# Reshaping a minibinder against a CENP-V/GFA domain-containing protein

The target was a CENP-V/GFA domain-containing protein from Alphaproteobacteria, or possibly one domain of it.

Target sequence: MTTSTHILRPAGYCHCGAVQVDLELSKAPDELRLRACQCGFCRPRGVRTIADSEGRAIIRASGPGALNRYRFGLRLADYLLCANCGTYVAAVQPDERPIAVVNVGGLGVPEFEGREPEPVNYANETPDERLARRRSYWMPIDIVHPATSGKAA

Starting binder sequence: NLEGMSFEEQLEAMKKEAEYYLKNGLYEFEGMLRKLYNEFEKTMEEYKEAKKNGASEEEIEVLRQDLIFYTEMLNGNIERIKREQARRAAQ

This is the structural model for those sequences.
């Protein structure tokens, strides 16, 4: 049995290719919960997400301006959108050690296609409950871009 | 694999592969591939110049990491092209 770590590199892309995502998963993709949040942002956009607190995601952006950070509601997370094509990539709880949930539906990750997602509704969570849930489930994330493309060195 | 190629040889191989798909790829994917290729090639020239001029280890390492990054982005975009070519060939 060799399914305890699964590397998808790349796992998926925004529509235009300016943003790519790798996933390092602690279990097979079909053993991860595929969730469809029913909030006003996610539901009409068909968002389907996964996370794996024992895994890791790497978001590769083609430059420092390739991702827009969108906030709404309680403003506890940044919703990362490709600045060029608008693909919703991931939601990130910013911190020294950021954690994320990844929109595998929007990124076209083949290992998750064709599955029925679990609808979830978090509207009644307090801020503390939301942060605790995310801390227990969301995955470590790194967001990287080339150093020289921004000329900030 | 890493044992079979120096970093510089890997860069030249990536350059050749990207050039192949710029000529033989798919029109709808060309824009981002071209943009990434141009940044990659520019950074290769900066890396060569920095080594020639004895730039600091820190400066050379930044350029090397950018080249690794661009290689990964180029490979990912090439994978998109190859997937689509295979899909069209199967229909």
């Amino acid at each position: 049995m060799t399914t305890s770590t699964h590397i998808l590199r790349p796992a998926g892309y925004c529509h235009c290719g300016a943003v790519q995502v790798d996933l390092e998963l602690s279990k097979a993709p079909d053993e991860l919960r595929l969730r469809a949040c029913q909030c006003g942002f996610c539901r009409p956009r068909g968002v389907r997400t996964i996370a794996d607190s024992e895994g890791r995601a790497i978001i590769r952006a083609s430059g420092p301006g390739a991702l827009n950070r969108y906030r709404f509601g309680l403003r506890l997370a940044d919703y990362l959108l490709c600045a060029n094509c608008g693909t919703y990539v991931a939601a990130v709880q910013p911190d020294e050690r950021p954690i994320a949930v990844v929109n595998v539906g929007g990124l076209g990750v083949p290992e998750f296609e064709g599955r029925e997602p679990e609808p979830v509704n978090y509207a009644n969570e307090t801020p503390d409950e939301r942060l605790a849930r995310r801390r227990s489930y969301w995955m470590p994330i790194d967001i990287v871009h080339p150093a020289t493309s921004g000329k900030a060195a | 694999n890493l044992e079979g190629m120096s970093f510089e040889e890997q860069l030249e191989a990536m350059k050749k592969e990207a050039e192949y798909y710029l000529k033989n790829g798919l029109y709808e994917f060309e824009g981002m591939l071209r943009k990434l290729y141009n940044e990659f090639e520019k950074t290769m020239e900066e890396y060569k110049e920095a080594k020639k001029n004895g730039a600091s280890e820190e400066e050379i390492e930044v350029l090397r990491q950018d080249l690794i990054f661009y290689t990964e982005m180029l490979n990912g975009n090439i994978e998109r092209i190859k997937r689509e070519q295979a899909r069209r060939a199967a229909q």

Every structure and verdict here came from computed predictions of the interface, and no affinity was measured.

## Around the edges of the interface

The first step changed the binder's Glu17 to Leu, and predicted binding stayed about the same. Neither side chain made a lasting contact with the target from this position in helix 1, so trading a charge for a hydrocarbon offered no new interaction. The starting design remained the parent sequence, on which the next change was made.

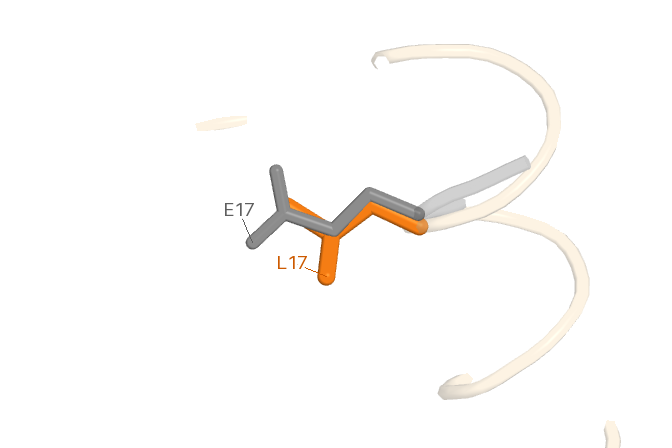
Glu17 to Leu, with no target residue near enough to draw; close-ups show the old side chain in gray, the new in orange and target residues in blue. These views use one predicted model apiece and draw its polar contacts as dashes; the text counts only contacts that most of the models share.

Changing Leu63 to Gly, in binder helix 3, also made no real difference by the score. Leucine had only grazed the target's Thr148, and glycine lost even that. So light a touch apparently contributed little. The change was not kept.

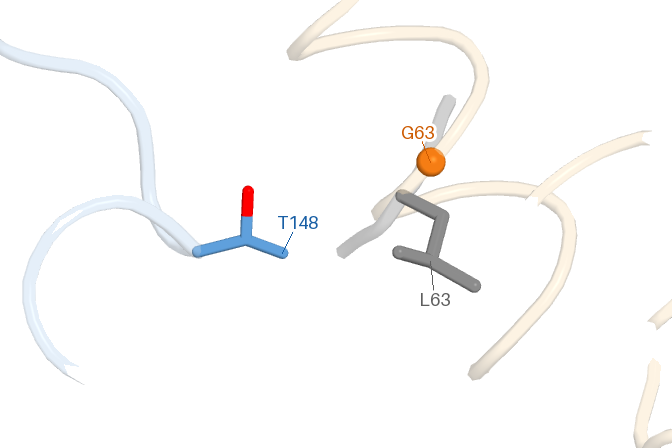
Leu63 to Gly, beside target Thr148.

## Helix 3 against the target's strands and loops

Step 3 combined Phe69 to Ile with Glu79 to Leu, both in helix 3, and produced a far better predicted binder. Phenylalanine had spanned target Arg60, Ala61, Val144, His145 and Pro146, whereas the smaller isoleucine kept only the last three. The binder's Met73 picked up Ala61, and binder Glu72 replaced it in making a backbone hydrogen bond to target Gln20.

At position 79, glutamate had merely brushed target Pro10 and Tyr13, while leucine settled against Pro10. A proline ring offers a nonpolar surface, better suited to a hydrocarbon than to a carboxylate. This double variant became the parent sequence.

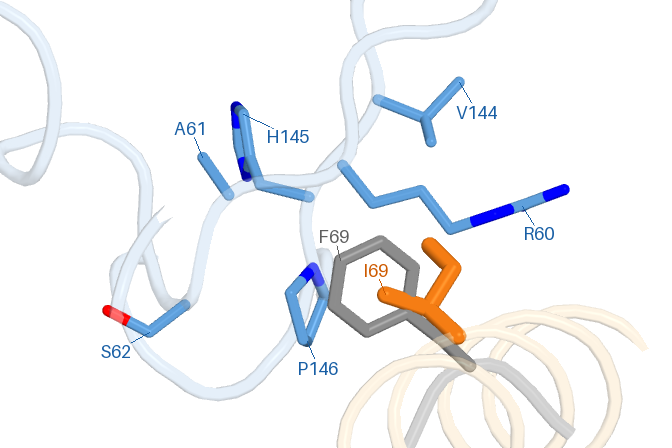
Phe69 to Ile, among target Arg60, Ala61, Ser62, Val144, His145 and Pro146.

Next came the reversal of Ile69 to Phe, which was predicted to bind about as tightly as the parent sequence. The ring regained target Arg60 and reached Ser62, while holding Val144 through Pro146. This separated the two preceding changes: since either hydrophobic residue served at position 69, Leu79 most likely accounted for the gain. Ile69 stayed.

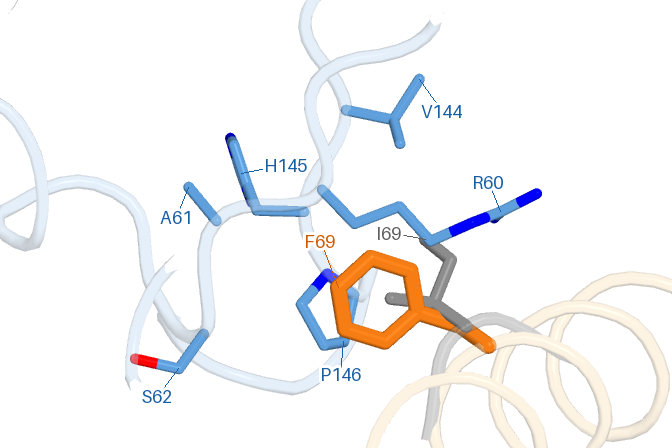
Ile69 to Phe, with target residues Arg60 to Ser62 and Val144 to Pro146.

In step 5, the change of Arg80 to Phe was predicted to diminish binding. This helix 3 arginine had rested on target Tyr13 and donated hydrogen bonds to the backbone of His15 and Cys16. Phenylalanine touched Pro10, Tyr13 and Gln20 but could form neither bond, and the binder's Arg83 also lost its hydrogen bond to Tyr13. The ring may have fitted awkwardly here despite its wider contact, and Arg80 was retained.

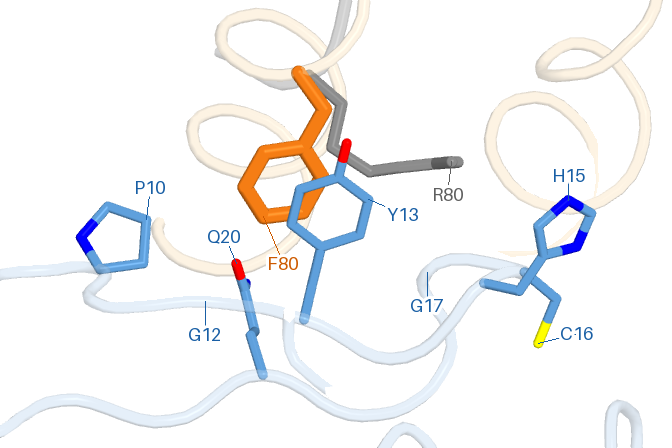
Arg80 to Phe, near target Pro10, Tyr13, His15, Cys16 and Gln20.

Pairing Leu79 to Glu with Arg80 to Val gave a far poorer predicted binder. Glutamate abandoned target Pro10 and only skimmed Tyr13, while valine kept contact with Tyr13 but had no means of bonding to the loop backbone. The result agreed with the inferred value of Leu79, although the loss could not be divided between the two changes. Neither was kept.

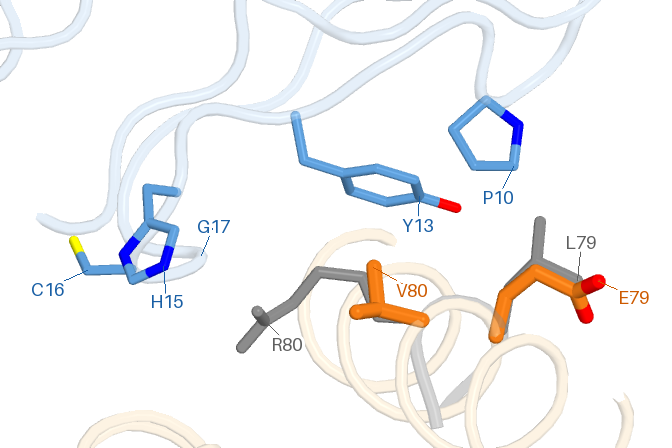
Leu79 to Glu and Arg80 to Val, facing target Pro10, Tyr13 and His15 to Gly17.

## The target's C-terminal tail and Cys16 loop

With Val62 to Ile, in helix 3, the design was neither superior nor inferior by the score. Both side chains made only glancing contact with target Ala147 and Thr148, so the extra carbon found little to grip. The parent sequence kept valine.

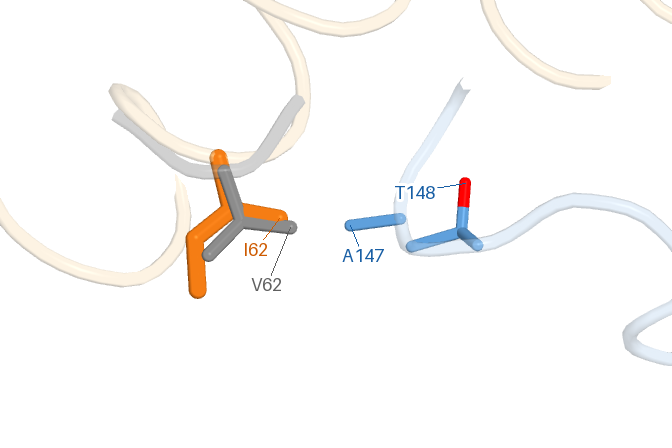
Val62 to Ile, alongside target Ala147 and Thr148.

Step 8 introduced Met32 to Tyr and Asp66 to Ser, and the design was predicted to bind more weakly. From helix 2, tyrosine preserved methionine's contacts with target Cys16, Gly17 and Ala18 and added a hydrogen bond to Ser62. In helix 3, serine held on to target Pro146 and the Ala147 backbone but gave up aspartate's bonds to Thr148.

Further along, the binder's Arg80 shifted one backbone bond from target Cys16 to Cys14, and binder Arg83 released Tyr13. A new hydrogen bond thus did not guarantee a better prediction, though neither change could be blamed alone. Both were dropped.

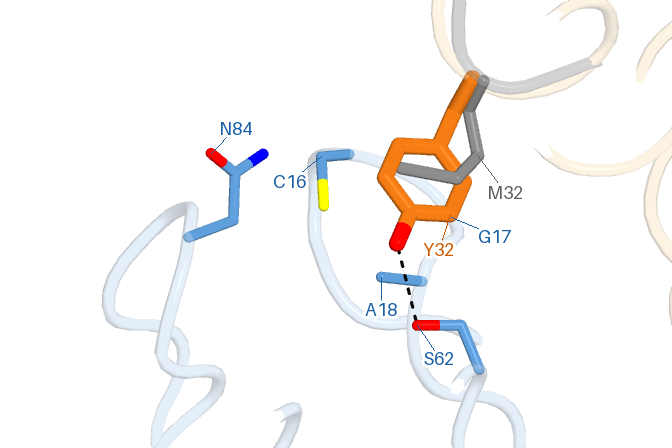
Met32 to Tyr, with target Cys16, Gly17, Ala18, Ser62 and Asn84.

## The surface around target Tyr13 and Gln20

The binder's Arg80 to Ile, made alone, left predicted binding essentially unchanged. Isoleucine stayed against target Tyr13 without arginine's bonds to the His15 and Cys16 backbone, so those bonds were evidently dispensable in this setting. New contacts, from binder Leu36 to target Ser62 and binder Asn77 to target Gly17, may have compensated. Unlike phenylalanine, isoleucine also spared the bond from binder Arg83 to Tyr13, another possible reason it was tolerated. Arginine stayed in the parent sequence.

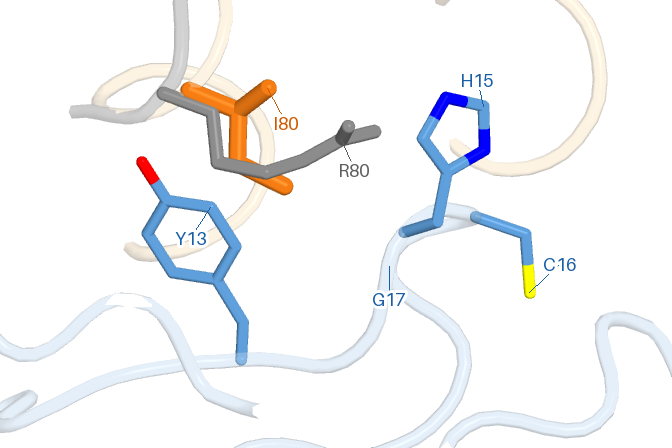
Arg80 to Ile, next to target Tyr13, His15, Cys16 and Gly17.

Step 10, Gly76 to Gln, was inferior by the score. The helix 3 glycine had lain just within reach of target Pro10, Tyr13 and Gln20. Glutamine pressed against Pro10 and Gln20 and hydrogen-bonded to Asp22, but binder Ile69 lost target Val144, and the bonds to the target's Gln20 and Cys16 loop were rearranged. Having no side chain here probably let the helix sit close, so the added bulk may have disturbed its neighbours. Glycine was kept.

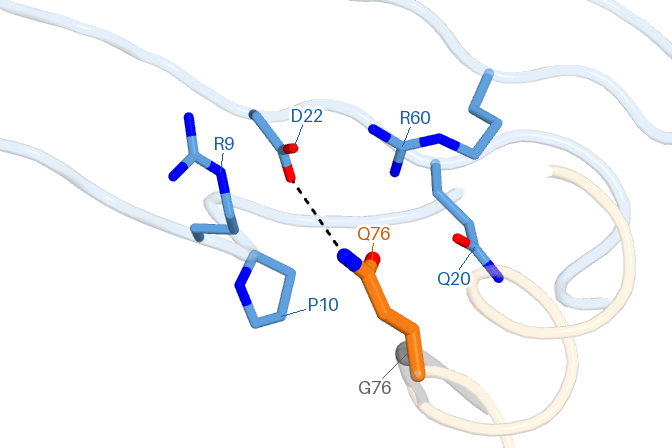
Gly76 to Gln, amid target Arg9, Pro10, Gln20, Asp22 and Arg60.

One turn earlier in the helix, Glu72 to Ile had little effect on predicted binding. Glutamate had formed a salt bridge with target Arg9 but also sat near the like-charged Asp22. Isoleucine removed both the attraction and the repulsion, which may have roughly cancelled, and it preserved the contact with target Arg60 and the backbone bond to Gln20. The change was not adopted.

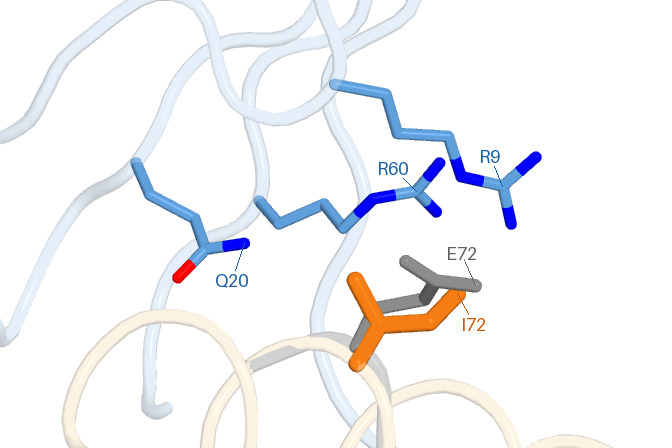
Glu72 to Ile, with target Arg9, Gln20 and Arg60.

Together, Leu79 to Phe and Arg80 to Met were predicted to diminish binding. Phenylalanine still met target Pro10 and methionine still met Tyr13, but the bonds to the His15 and Cys16 backbone disappeared, as did the one from binder Arg83 to Tyr13. Since Ile80 had managed without the backbone bonds, their absence was an incomplete explanation. Side-chain shape or the loss at Arg83 may have mattered, and both changes were discarded.

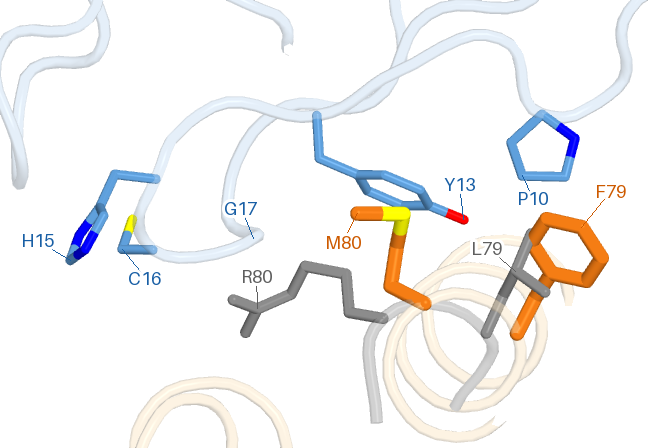
Leu79 to Phe and Arg80 to Met, against target Pro10, Tyr13 and His15 to Gly17.

## Across the middle of the binding face

Step 13 made the changes Met32 to Glu and Ile69 to Thr, yielding a poorer predicted binder. Glutamate kept only Cys16 of methionine's three target partners, and threonine kept Pro146 while losing Val144 and His145. Both changes put polar groups where hydrophobic side chains had covered the target. That reduced coverage plausibly explained the decline, without showing which position mattered more. The parent sequence stood.

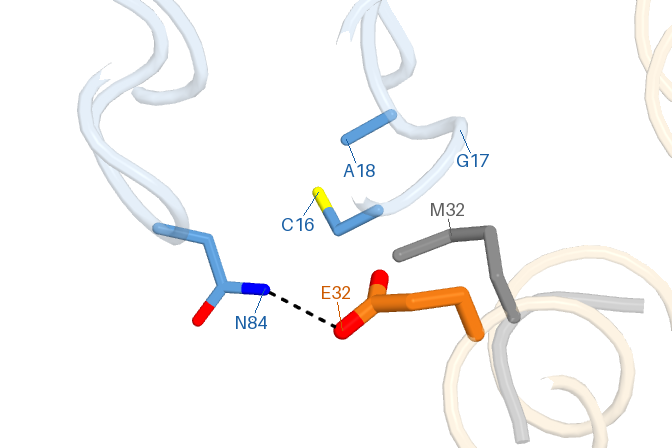
Met32 to Glu, beside target Cys16, Gly17, Ala18 and Asn84.

A design carrying Asp66 to Tyr and Arg80 to Asp was predicted to bind far more weakly. The binder adopted another pose, in which tyrosine left the target's Pro146 to Thr148 stretch for Asp128 and Leu131, and Asp80 held no persistent contact. A large ring at one end of the interface and a charge reversal at the other may together have unseated the helix. Neither was carried forward.

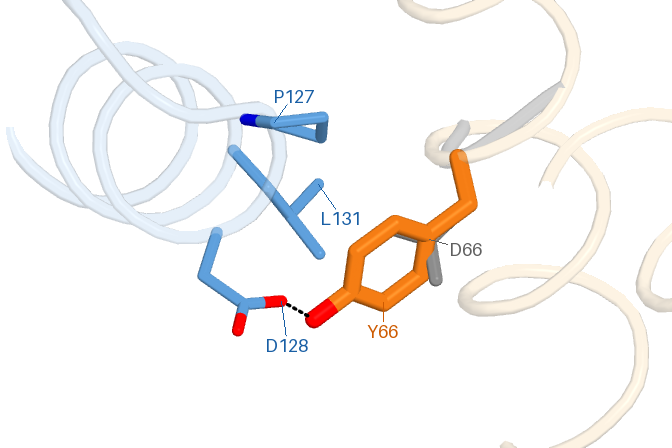
Asp66 to Tyr, with the old binder laid onto the new pose, near target Pro127, Asp128 and Leu131.

Asn77 to Asp, combined with Arg80 to Asn, proved far inferior by the score. In helix 3, Asn77 had hydrogen-bonded to the backbone of target Gly17; aspartate, which cannot donate such a bond to a carbonyl, turned to Gln20 instead. The short Asn80 touched target Tyr13 but made no bonds to His15 or Cys16. Losing both attachments to this loop at once was a likely cause, and the pair was set aside.

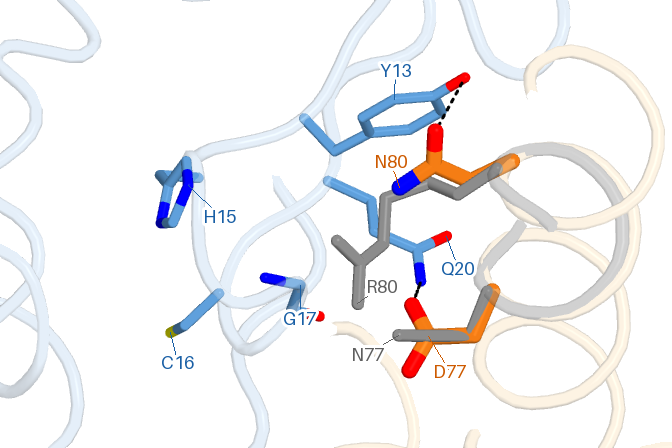
Asn77 to Asp and Arg80 to Asn, with target Tyr13, His15 to Gly17 and Gln20.

In step 16, the single change Met73 to Lys gave a far poorer predicted binder. From the middle of helix 3, methionine had nestled among target Ala18, Arg60, Ala61 and Ser62. With lysine the binder docked differently, and the new side chain met target Arg9, Pro10 and the Ala152 backbone. Burying a positive charge beside Arg60 would probably have been costly, which could explain the move. Met73 was retained.

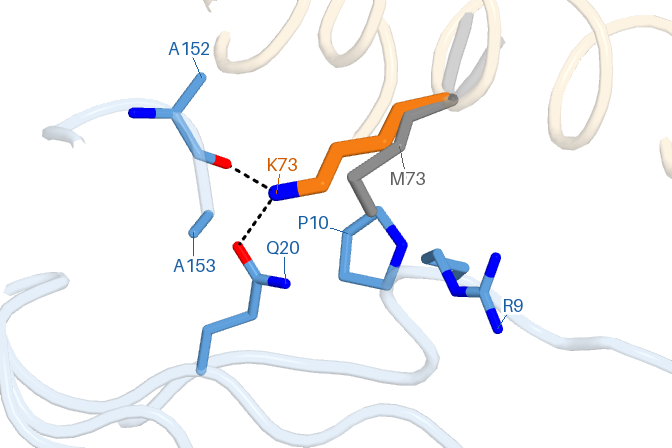
Met73 to Lys, with the old binder laid onto the new pose, near target Arg9, Pro10, Gln20, Ala152 and Ala153.

## Charges on helices 2 and 3

Reversing a charge in binder helix 2, Glu41 to Lys, left the design about level by the score. Neither residue engaged the target in any sustained way, so this lysine, unlike the one at position 73, had no interface contact to upset. The parent sequence was unchanged.

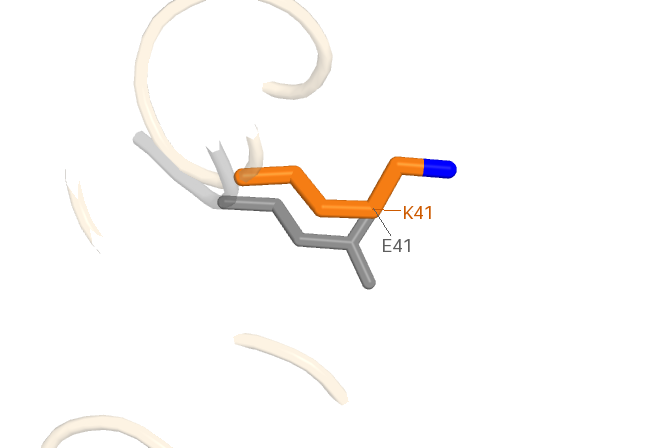
Glu41 to Lys, with no target residue close enough to appear.

The change of Asp66 to Asn was predicted to boost binding. Asparagine kept the contacts with target Pro146 and Ala147, including the backbone hydrogen bond to Ala147, but let go of Thr148. Elsewhere, binder Asn77 gained contact with target Gly17, and binder Arg80 with Cys16. A neutral amide may have been easier than a carboxylate to bury against the uncharged tail, although the contacts alone did not clearly explain the gain. This variant became the parent sequence.

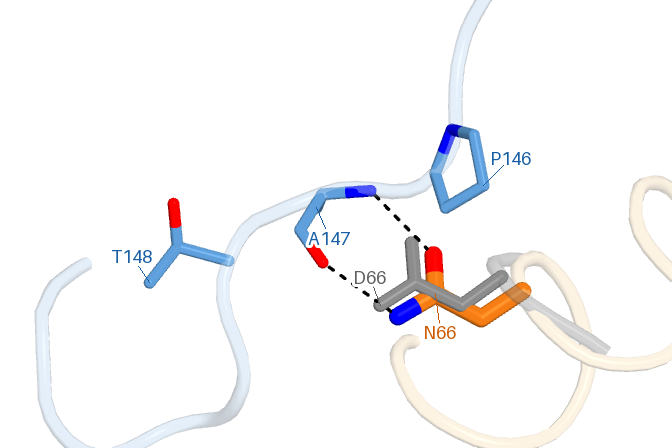
Asp66 to Asn, beside target Pro146, Ala147 and Thr148.

## What the target favors in a binder

The best design overall carried Asp66 to Asn, Phe69 to Ile and Glu79 to Leu. It was far superior to the starting design by the score, and its interface was predicted with confidence.

Its sequence was: NLEGMSFEEQLEAMKKEAEYYLKNGLYEFEGMLRKLYNEFEKTMEEYKEAKKNGASEEEIEVLRQNLIIYTEMLNGNILRIKREQARRAAQ

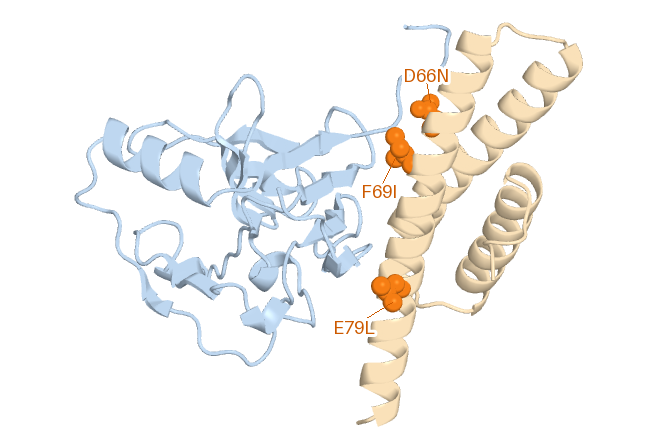
The whole final complex, with the target in pale blue, the binder in pale orange and side chains that differ from the start as orange spheres.

The predictions favored an interface carried by binder helix 3, supported by Met32 of helix 2 lying over target Cys16 to Ala18. Hydrophobic side chains suited its main contact points: Leu79 on target Pro10, Met73 between target Ala18 and Arg60 to Ser62, and isoleucine or phenylalanine at 69 on target Val144 to Pro146. Binder Tyr70 also touched Pro146 but was never varied. At position 76, glycine was preferred to glutamine.

Polar groups were favored where they met the target's backbone, with binder Asn66 at Ala147, Asn77 at Gly17, and Arg80 at His15 and Cys16. Only isoleucine matched arginine at position 80, where both rested on target Tyr13. Binder Arg83 also bonded to Tyr13, and each design that lost that bond was a poorer predicted binder.

The predictions argued against lysine at binder position 73, glutamate at 79, phenylalanine at 80 and added bulk at 76. On the less certain evidence of paired changes, they also disfavored polar replacements at 32 and 69, a large ring at 66, and acidic or short polar replacements at 77 and 80. The changes tried at 17, 41, 62, 63 and 72 made little difference to predicted binding.